The target was the negative regulator of beta-lactamase expression from Pseudomonadota.

Target sequence: MPTALIAENIRHLVVHCADTPDEEALDARAIHDMHLGFGWHGIGYHWVICRDGTLQSGRPEYWVGAHVKGHNEISLGVCLIGRQNFTDAQMQTLKSLLTRWRKDYPQAEICGHCDFDYTDKTCPNFDVANWCVQHNISAKAEWI

Starting minibinder sequence: MKIIKKEGKYLVIRPDSDEELLELIEKYLKEGFRILDVKVVDGDGFEDPDDDPIEPGYIGIWVLMFNPKTGEYVSLVHIRRR

The two are predicted to dock like this:
């Protein structure tokens, strides 16, 4: 039975990439199959953004994800299919999602997986906070 | 090997050893599959209260294979000591 994710406790809205070749049009099913193979309940991200910009559901937002060690109970995760050169369609979908999340979770910060101190990963291979500024999205938590 | 999923055109296999992983890769290459990706995964970020994480000192290896003639996918998902 998955653990409930309590919306008021969300402090991080985390952007990931799948770290799969940019030229391969994979999707949430591929990620789900990989995560099942590792013995998990399936896909650990809440959303997946495919190379063509399609937004696919992962885990429901009311379930704890499996995407940021030590922070899963206070975070939501979105995964961009690819590694480094994300498409314009993907980035437009990301903007739409983060704009909605910004409104829904004013207490949360928007960041990349690599922004957590415990990891040397570079995922999602771009500066999420700077990208947010360039697209008129506040990455910082709003004052409550 | 353990078959984790066999549904339509999607097969997920957990090999029992490094040698079995290589044997399965060779098997599917001979059947006309090609490798789309090989990804190494550690336990970083894959912690779930209801799932077992990859244990410290271990890594996951994902080999995604695809047969362009049949449209079938095989995921070989292997866990080994680092």
């Amino acid at each position: 039975m998955p653990t409930a994710l309590i919306a008021e406790n969300i402090r991080h809205l985390v952007v990931h990439c799948a770290d799969t070749p940019d030229e391969e049009a994979l999707d949430a099913r591929a990620i789900h199959d990989m995560h099942l193979g590792f013995g998990w309940h399936g896909i650990g991200y809440h959303w997946v953004i495919c190379r063509d910009g399609t937004l696919q559901s992962g885990r429901p937002e009311y379930w704890v994800g499996a995407h940021v060690k030590g922070h899963n109970e206070i975070s939501l995760g979105v995964c961009l299919i690819g590694r480094q050169n994300f498409t314009d369609a993907q980035m437009q979908t990301l903007k739409s999602l983060l704009t909605r999340w910004r409104k829904d979770y004013p207490q949360a910060e928007i960041c990349g997986h690599c922004d957590f101190d415990y990891t040397d990963k570079t995922c999602p291979n771009f500066d999420v906070a700077n990208w947010c500024v360039q697209h008129n999205i506040s990455a910082k938590a709003e004052w409550i | 090997m353990k078959i984790i999923k066999k549904e339509g055109k999607y097969l997920v296999i957990r090999p029992d050893s490094d040698e079995e992983l290589l044997e399965l890769i060779e098997k599917y290459l001979k059947e006309g599959f090609r490798i789309l990706d090989v990804k190494v995964v550690d336990g970083d970020g894959f912690e779930d209260p209801d799932d077992d994480p990859i244990e410290p000192g271990y890594i996951g290896i994902w080999v995604l294979m695809f047969n362009p003639k049949t449209g079938e996918y095989v995921s070989l998902v292997h866990i080994r000591r680092r």

All structures and binding effects were computed rather than measured, and may be mistaken.

## Variant 1

I to A at position 79 shortened a fifth-strand side chain that rested on target F38. Predicted affinity decreased sharply, and no reliable pose emerged. Alanine was probably too small to cover the aromatic ring.

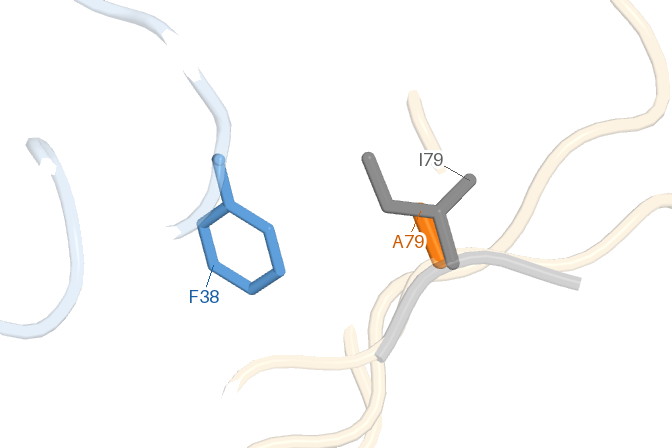
I to A at position 79 near target F38, overlaid on the parent pose, with the old side chain gray, the new one orange and target residues blue. In every panel, a dashed line is a polar contact in that particular model; the discussion ignores those that don't recur across predictions.

## Variant 2

K to F at position 5 accompanied D to W at position 52. First-strand K5 had formed a salt bridge with target D33, while loop residue D52 grazed target W40. The pair was predicted to destabilize the complex greatly. The binder could not be placed confidently, and either substitution could have been responsible.

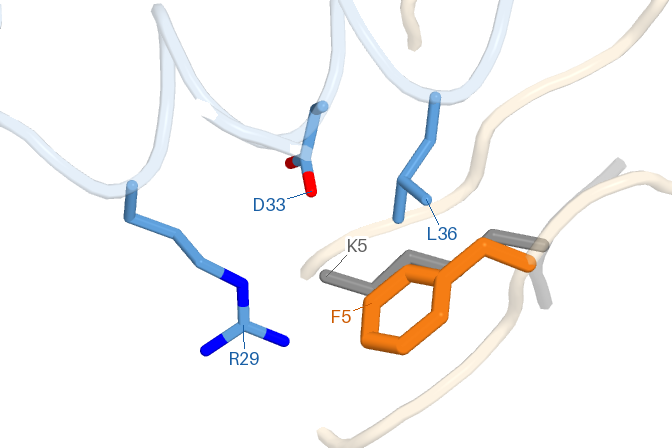
K to F at position 5, with target R29, D33 and L36.

## Variant 3

K to L at position 39 came with G to L at position 45. Third-strand K39 had hydrogen-bonded to the target's A18 backbone, paired with its D19 and touched its M34. Loop residue G45 had brushed target H67, V68, H113 and Y118. Predicted affinity fell steeply, leaving no dependable pose. Lost polar contacts or a crowded loop were both plausible causes.

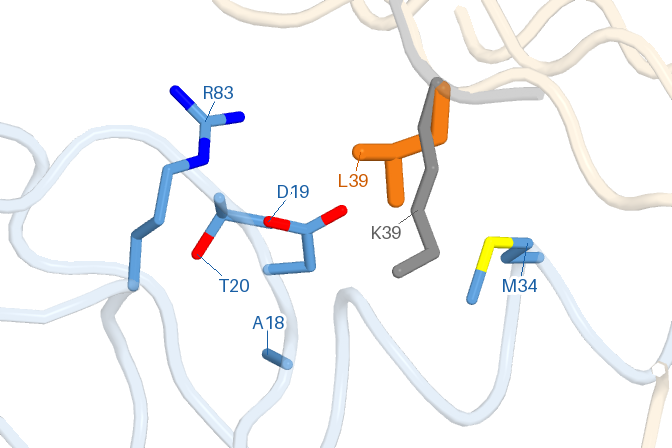
K to L at position 39, overlaid on the parent pose, with target A18, D19 and M34.

## Variant 4

K to W at position 39 alone replaced the lysine contacting target A18, D19 and M34. Strong destabilization was predicted, with no trustworthy pose. This site seemed to suit a slender, polar-tipped side chain better than a bulky ring.

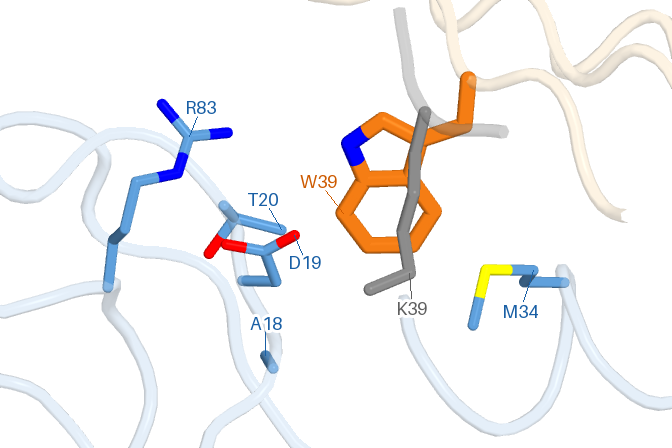
K to W at position 39, with target A18, D19 and M34.

## Variant 5

K to R at position 5 altered the partner of target D33, while D to L at position 51 changed a loop residue lacking persistent target contacts. Predicted affinity decreased. Arginine kept the positive charge, but with paired substitutions and an uncertain pose, the cause stayed unresolved.

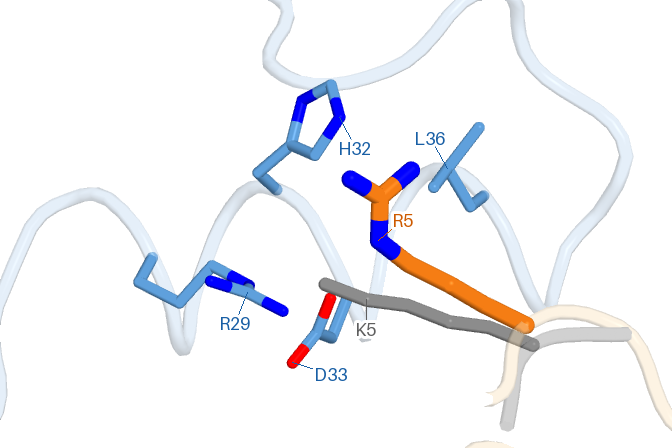
K to R at position 5, with target R29, H32, D33 and L36.

## Variant 6

K to L at position 5 removed the charge facing target D33. This was predicted to destabilize the complex. Leucine only skimmed target R29, D33 and L36, and binder E47 lost its backbone hydrogen bond to target N72. Such light contact apparently could not replace the salt bridge.

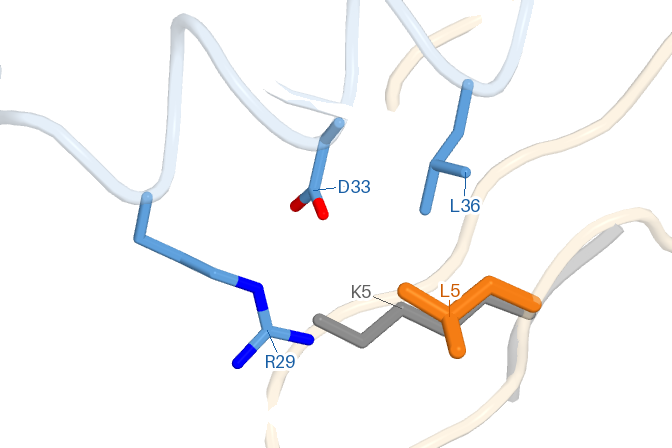
K to L at position 5, with target R29, D33 and L36.

## Variant 7

D to P at position 48 and G to A at position 60 were applied to the still unchanged starting sequence. Loop residue D48 had lightly touched target H41, A66 and N72, and fourth-strand G60 had grazed target F38. Predicted affinity increased, and this became the parent sequence.

P48 settled against target W40 and A60 against target F38. Binder F46 gained contact with target H67, and binder D50 a hydrogen bond to target T3, while binder I4 left target G37. Fuller coverage of the aromatic rings may have helped, though neither substitution was tested alone.

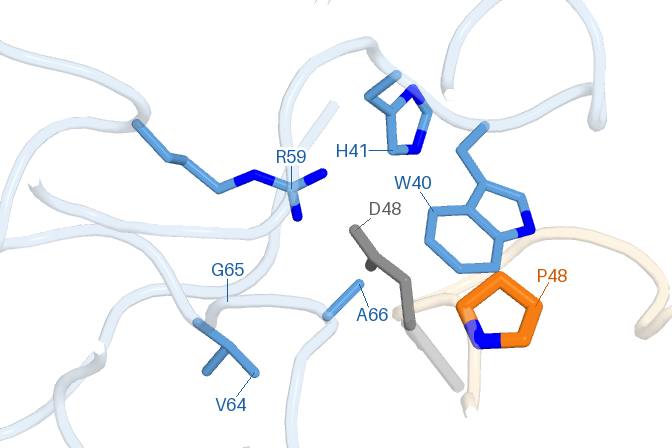
D to P at position 48, with target W40, H41, R59 and A66.

## Variant 8

G to L at position 43 added a side chain at a loop site without lasting target contact. The substitution was predicted to stabilize the complex and was kept. L43 lay against target F38, probably burying more of its hydrophobic ring.

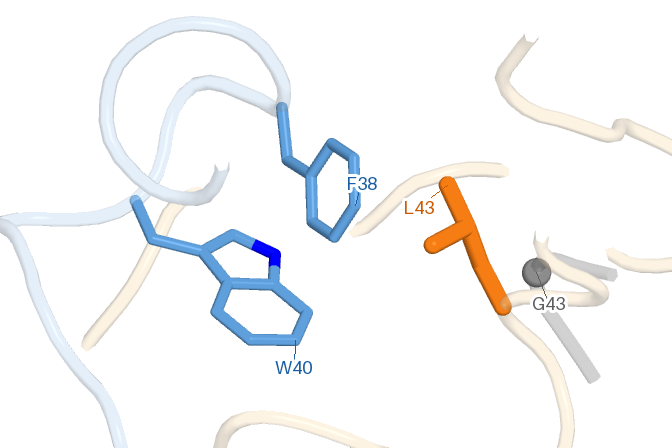
G to L at position 43, with target F38 and W40.

## Variant 9

V to M at position 77 lengthened a fifth-strand residue resting on target G37 and F38. A large decrease in predicted affinity ruled it out. Methionine kept both contacts and reached target M34, but binder P49 lost target N72, and binder D51 lost target W40 and its salt bridge to target R59. The extra length may have disturbed the loop's seating.

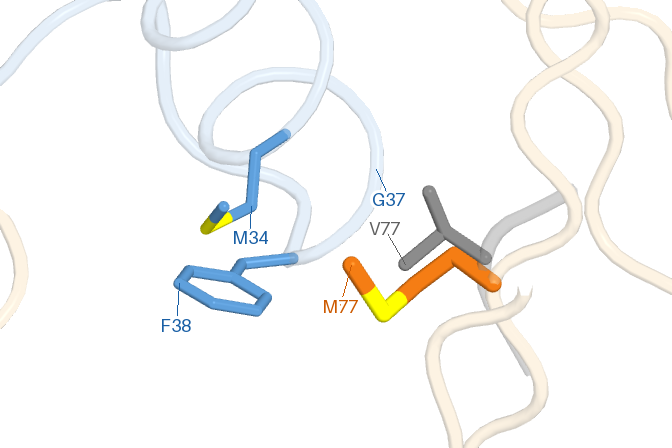
V to M at position 77, with target M34, G37 and F38.

## Variant 10

R to P at position 14 replaced a second-strand residue in glancing contact with target G37 and F38. Predicted affinity decreased, so arginine stayed. Proline made no sustained contact, and binder P49 and D51 lost their links to target N72 and R59, respectively. Lacking a backbone amide hydrogen, proline may have distorted the strand.

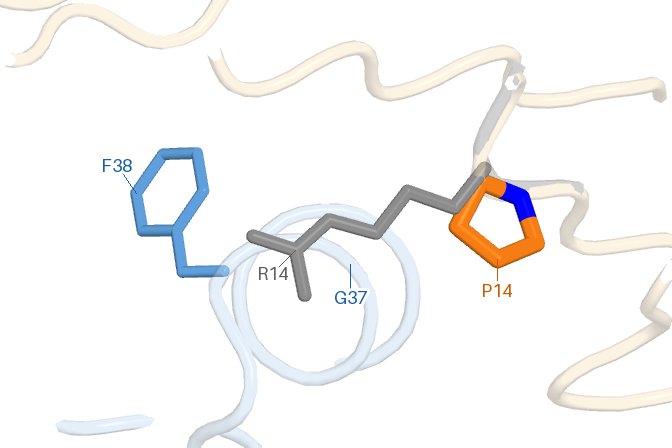
R to P at position 14, with target G37 and F38.

## Variant 11

D to H at position 51 changed a loop residue that by now touched target W40, hydrogen-bonded to target H41's backbone and side chain, and paired with target R59. The variant was predicted to destabilize the complex and was dropped. The binder adopted a different pose, with H51 touching and hydrogen-bonding to target W40. That likely failed to offset the aspartate's lost polar network.

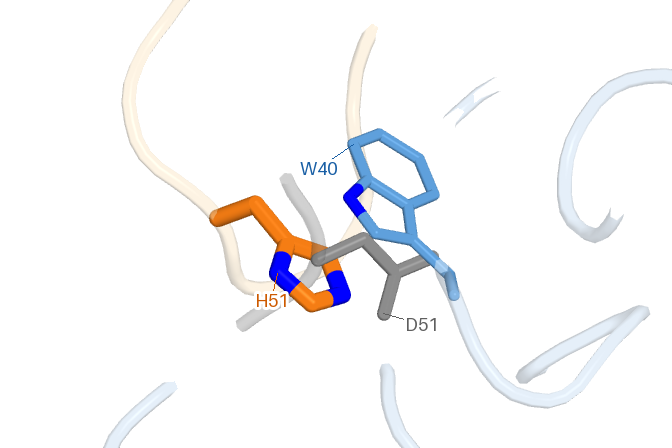
D to H at position 51 near target W40, with the parent binder overlaid on the new pose.

## Variant 12

G to E at position 45 was combined with a reversion, P to D at position 48. G45 had shared a backbone hydrogen bond with target K69, and P48 had leaned on target W40. Predicted affinity rose, and both substitutions entered the parent sequence.

E45 formed a salt bridge with target K121, despite the nearby negative charge of target D120. D48 touched target W40 and A66 and took over the salt bridge to target R59 from binder D51. Charge pairing plausibly helped, but the contributions could not be separated.

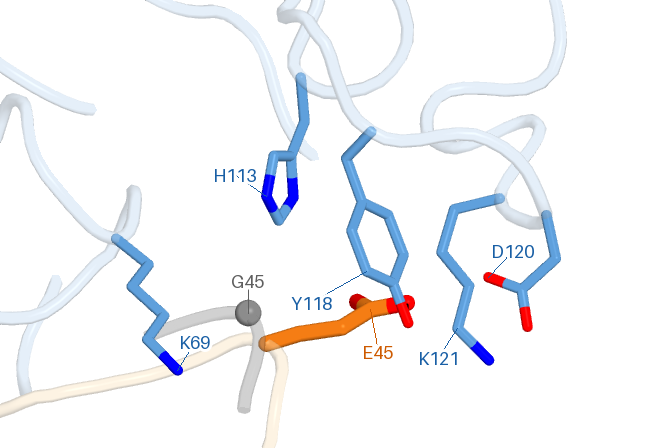
G to E at position 45, with target K69, D120 and K121.

## Variant 13

D to I at position 50 accompanied I to Y at position 79. Loop residue D50 had touched target P2 and H41 and hydrogen-bonded to target T3, while I79 contacted target F38. Together they were predicted to destabilize the complex severely, and neither was kept.

I50 retained only target H41, Y79 added a hydrogen bond to the target's F38 backbone, and binder K5 left target L36. Losing the bonds to T3 was a possible cause, as was the tyrosine's bulk.

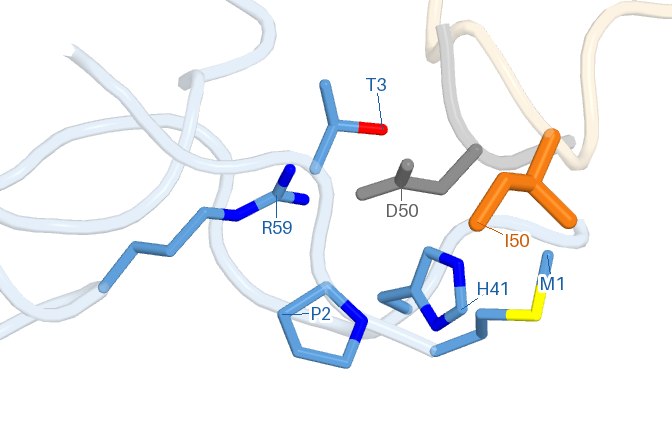
D to I at position 50, with target P2, T3 and H41.

## Variant 14

F to V at position 46 shrank a loop residue lying against target W40, H67 and H113. Predicted affinity increased, and valine was carried forward. It touched only target W40. Binder L36 gained contact with target E24, while binder E45 no longer nestled against target K121. The contacts did not clearly explain the gain.

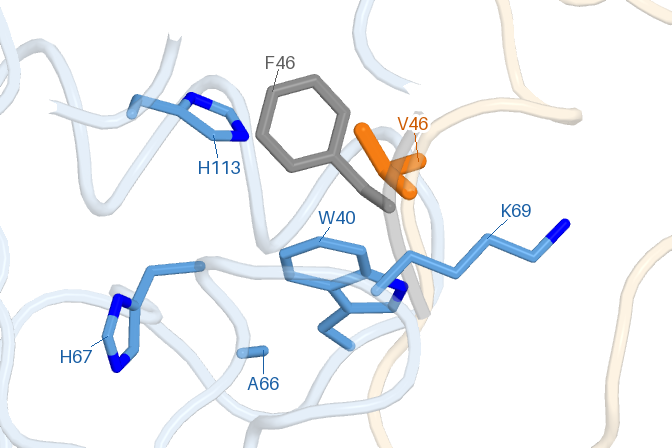
F to V at position 46, with target W40, H67 and H113.

## Variant 15

V to Y at position 12 and V to W at position 41 enlarged second- and third-strand residues touching target D33 and F38, respectively. Predicted affinity dropped sharply, so both valines remained. No credible pose was found, perhaps because one or both rings overfilled the interface.

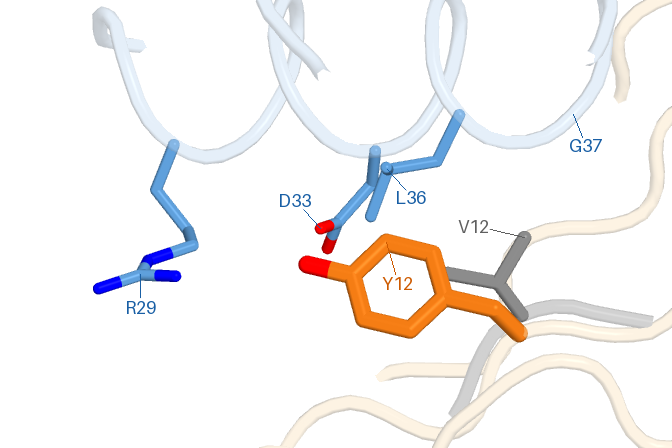
V to Y at position 12, overlaid on the parent pose, with target R29, D33, L36 and G37.

## Variant 16

D to V at position 37 replaced a third-strand residue touching target P21. This was predicted to stabilize the complex and joined the parent sequence. V37 met target T20, although binder K39 lost its salt bridge to target D19. Valine's nonpolar surface and preference for strands may have outweighed that loss.

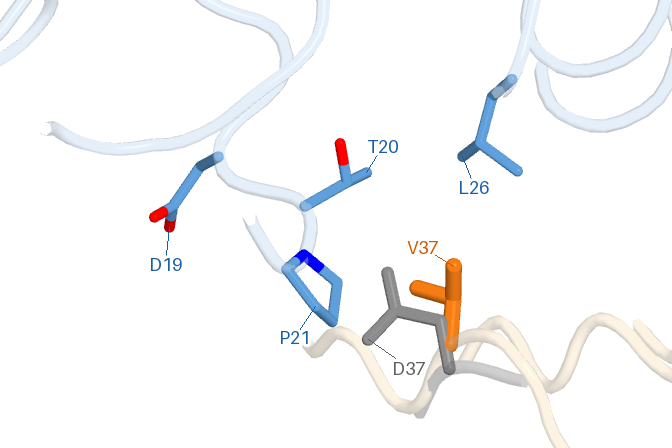
D to V at position 37, with target D19, T20 and P21.

## Variant 17

L to T at position 43 came with D to T at position 50. L43 had covered target F38, while D50 touched target P2 and hydrogen-bonded to target T3. Predicted affinity decreased, leaving the parent sequence unchanged.

T43 had no consistent contact, and T50 hydrogen-bonded to target H41 instead. Binder K5 and I54 gained packing against target D33 and F38, respectively, but binder E47 lost its backbone bond to target N72, and binder D48 lost target R59 and A66. Either substitution could have loosened the loop.

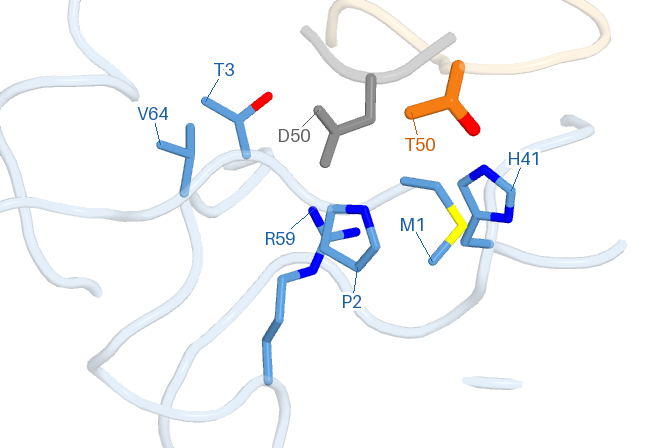
D to T at position 50, with target P2, T3, H41 and R59.

## Final design

Variant 16 ranked best overall, with far higher predicted affinity than the start. It differed by carrying V37, L43, E45, V46 and A60.

Final sequence: MKIIKKEGKYLVIRPDSDEELLELIEKYLKEGFRILVVKVVDLDEVEDPDDDPIEPGYIAIWVLMFNPKTGEYVSLVHIRRR

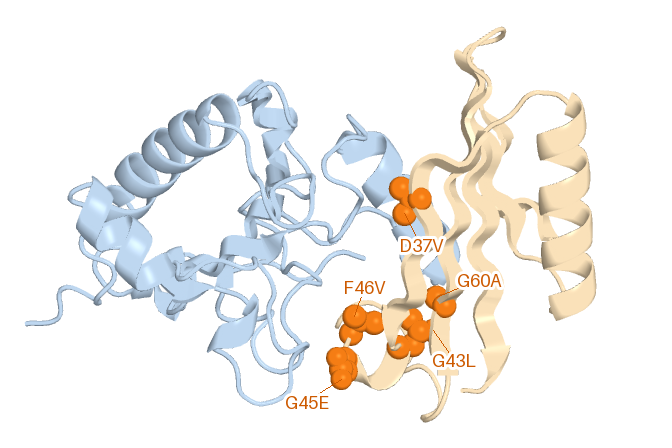
The final complex, with the target pale blue, the binder pale orange and side chains differing from the start as orange spheres.

## What the predictions favored

The predictions favored surrounding target F38 with small to medium nonpolar side chains, here binder V41, L43, A60, V77 and I79. Valine also suited position 46 against target W40 and position 37 against target T20. Binder W62 and L64, never varied, covered target A30, M34 and L26.

Around this core, the favored designs kept lysine at position 5 for target D33 and at position 39 for the target's A18 backbone. Their loop was acidic, with binder D48 pairing with target R59, and binder E47, D50 and D51 hydrogen-bonding to target N72, T3 and H41, respectively.

Single substitutions argued against hydrophobic replacements for either lysine, alanine at position 79, methionine at 77, proline at 14 and histidine at 51. Large rings at positions 12 and 41 and replacements for binder D50 also looked unfavorable in the predictions, though only in paired substitutions.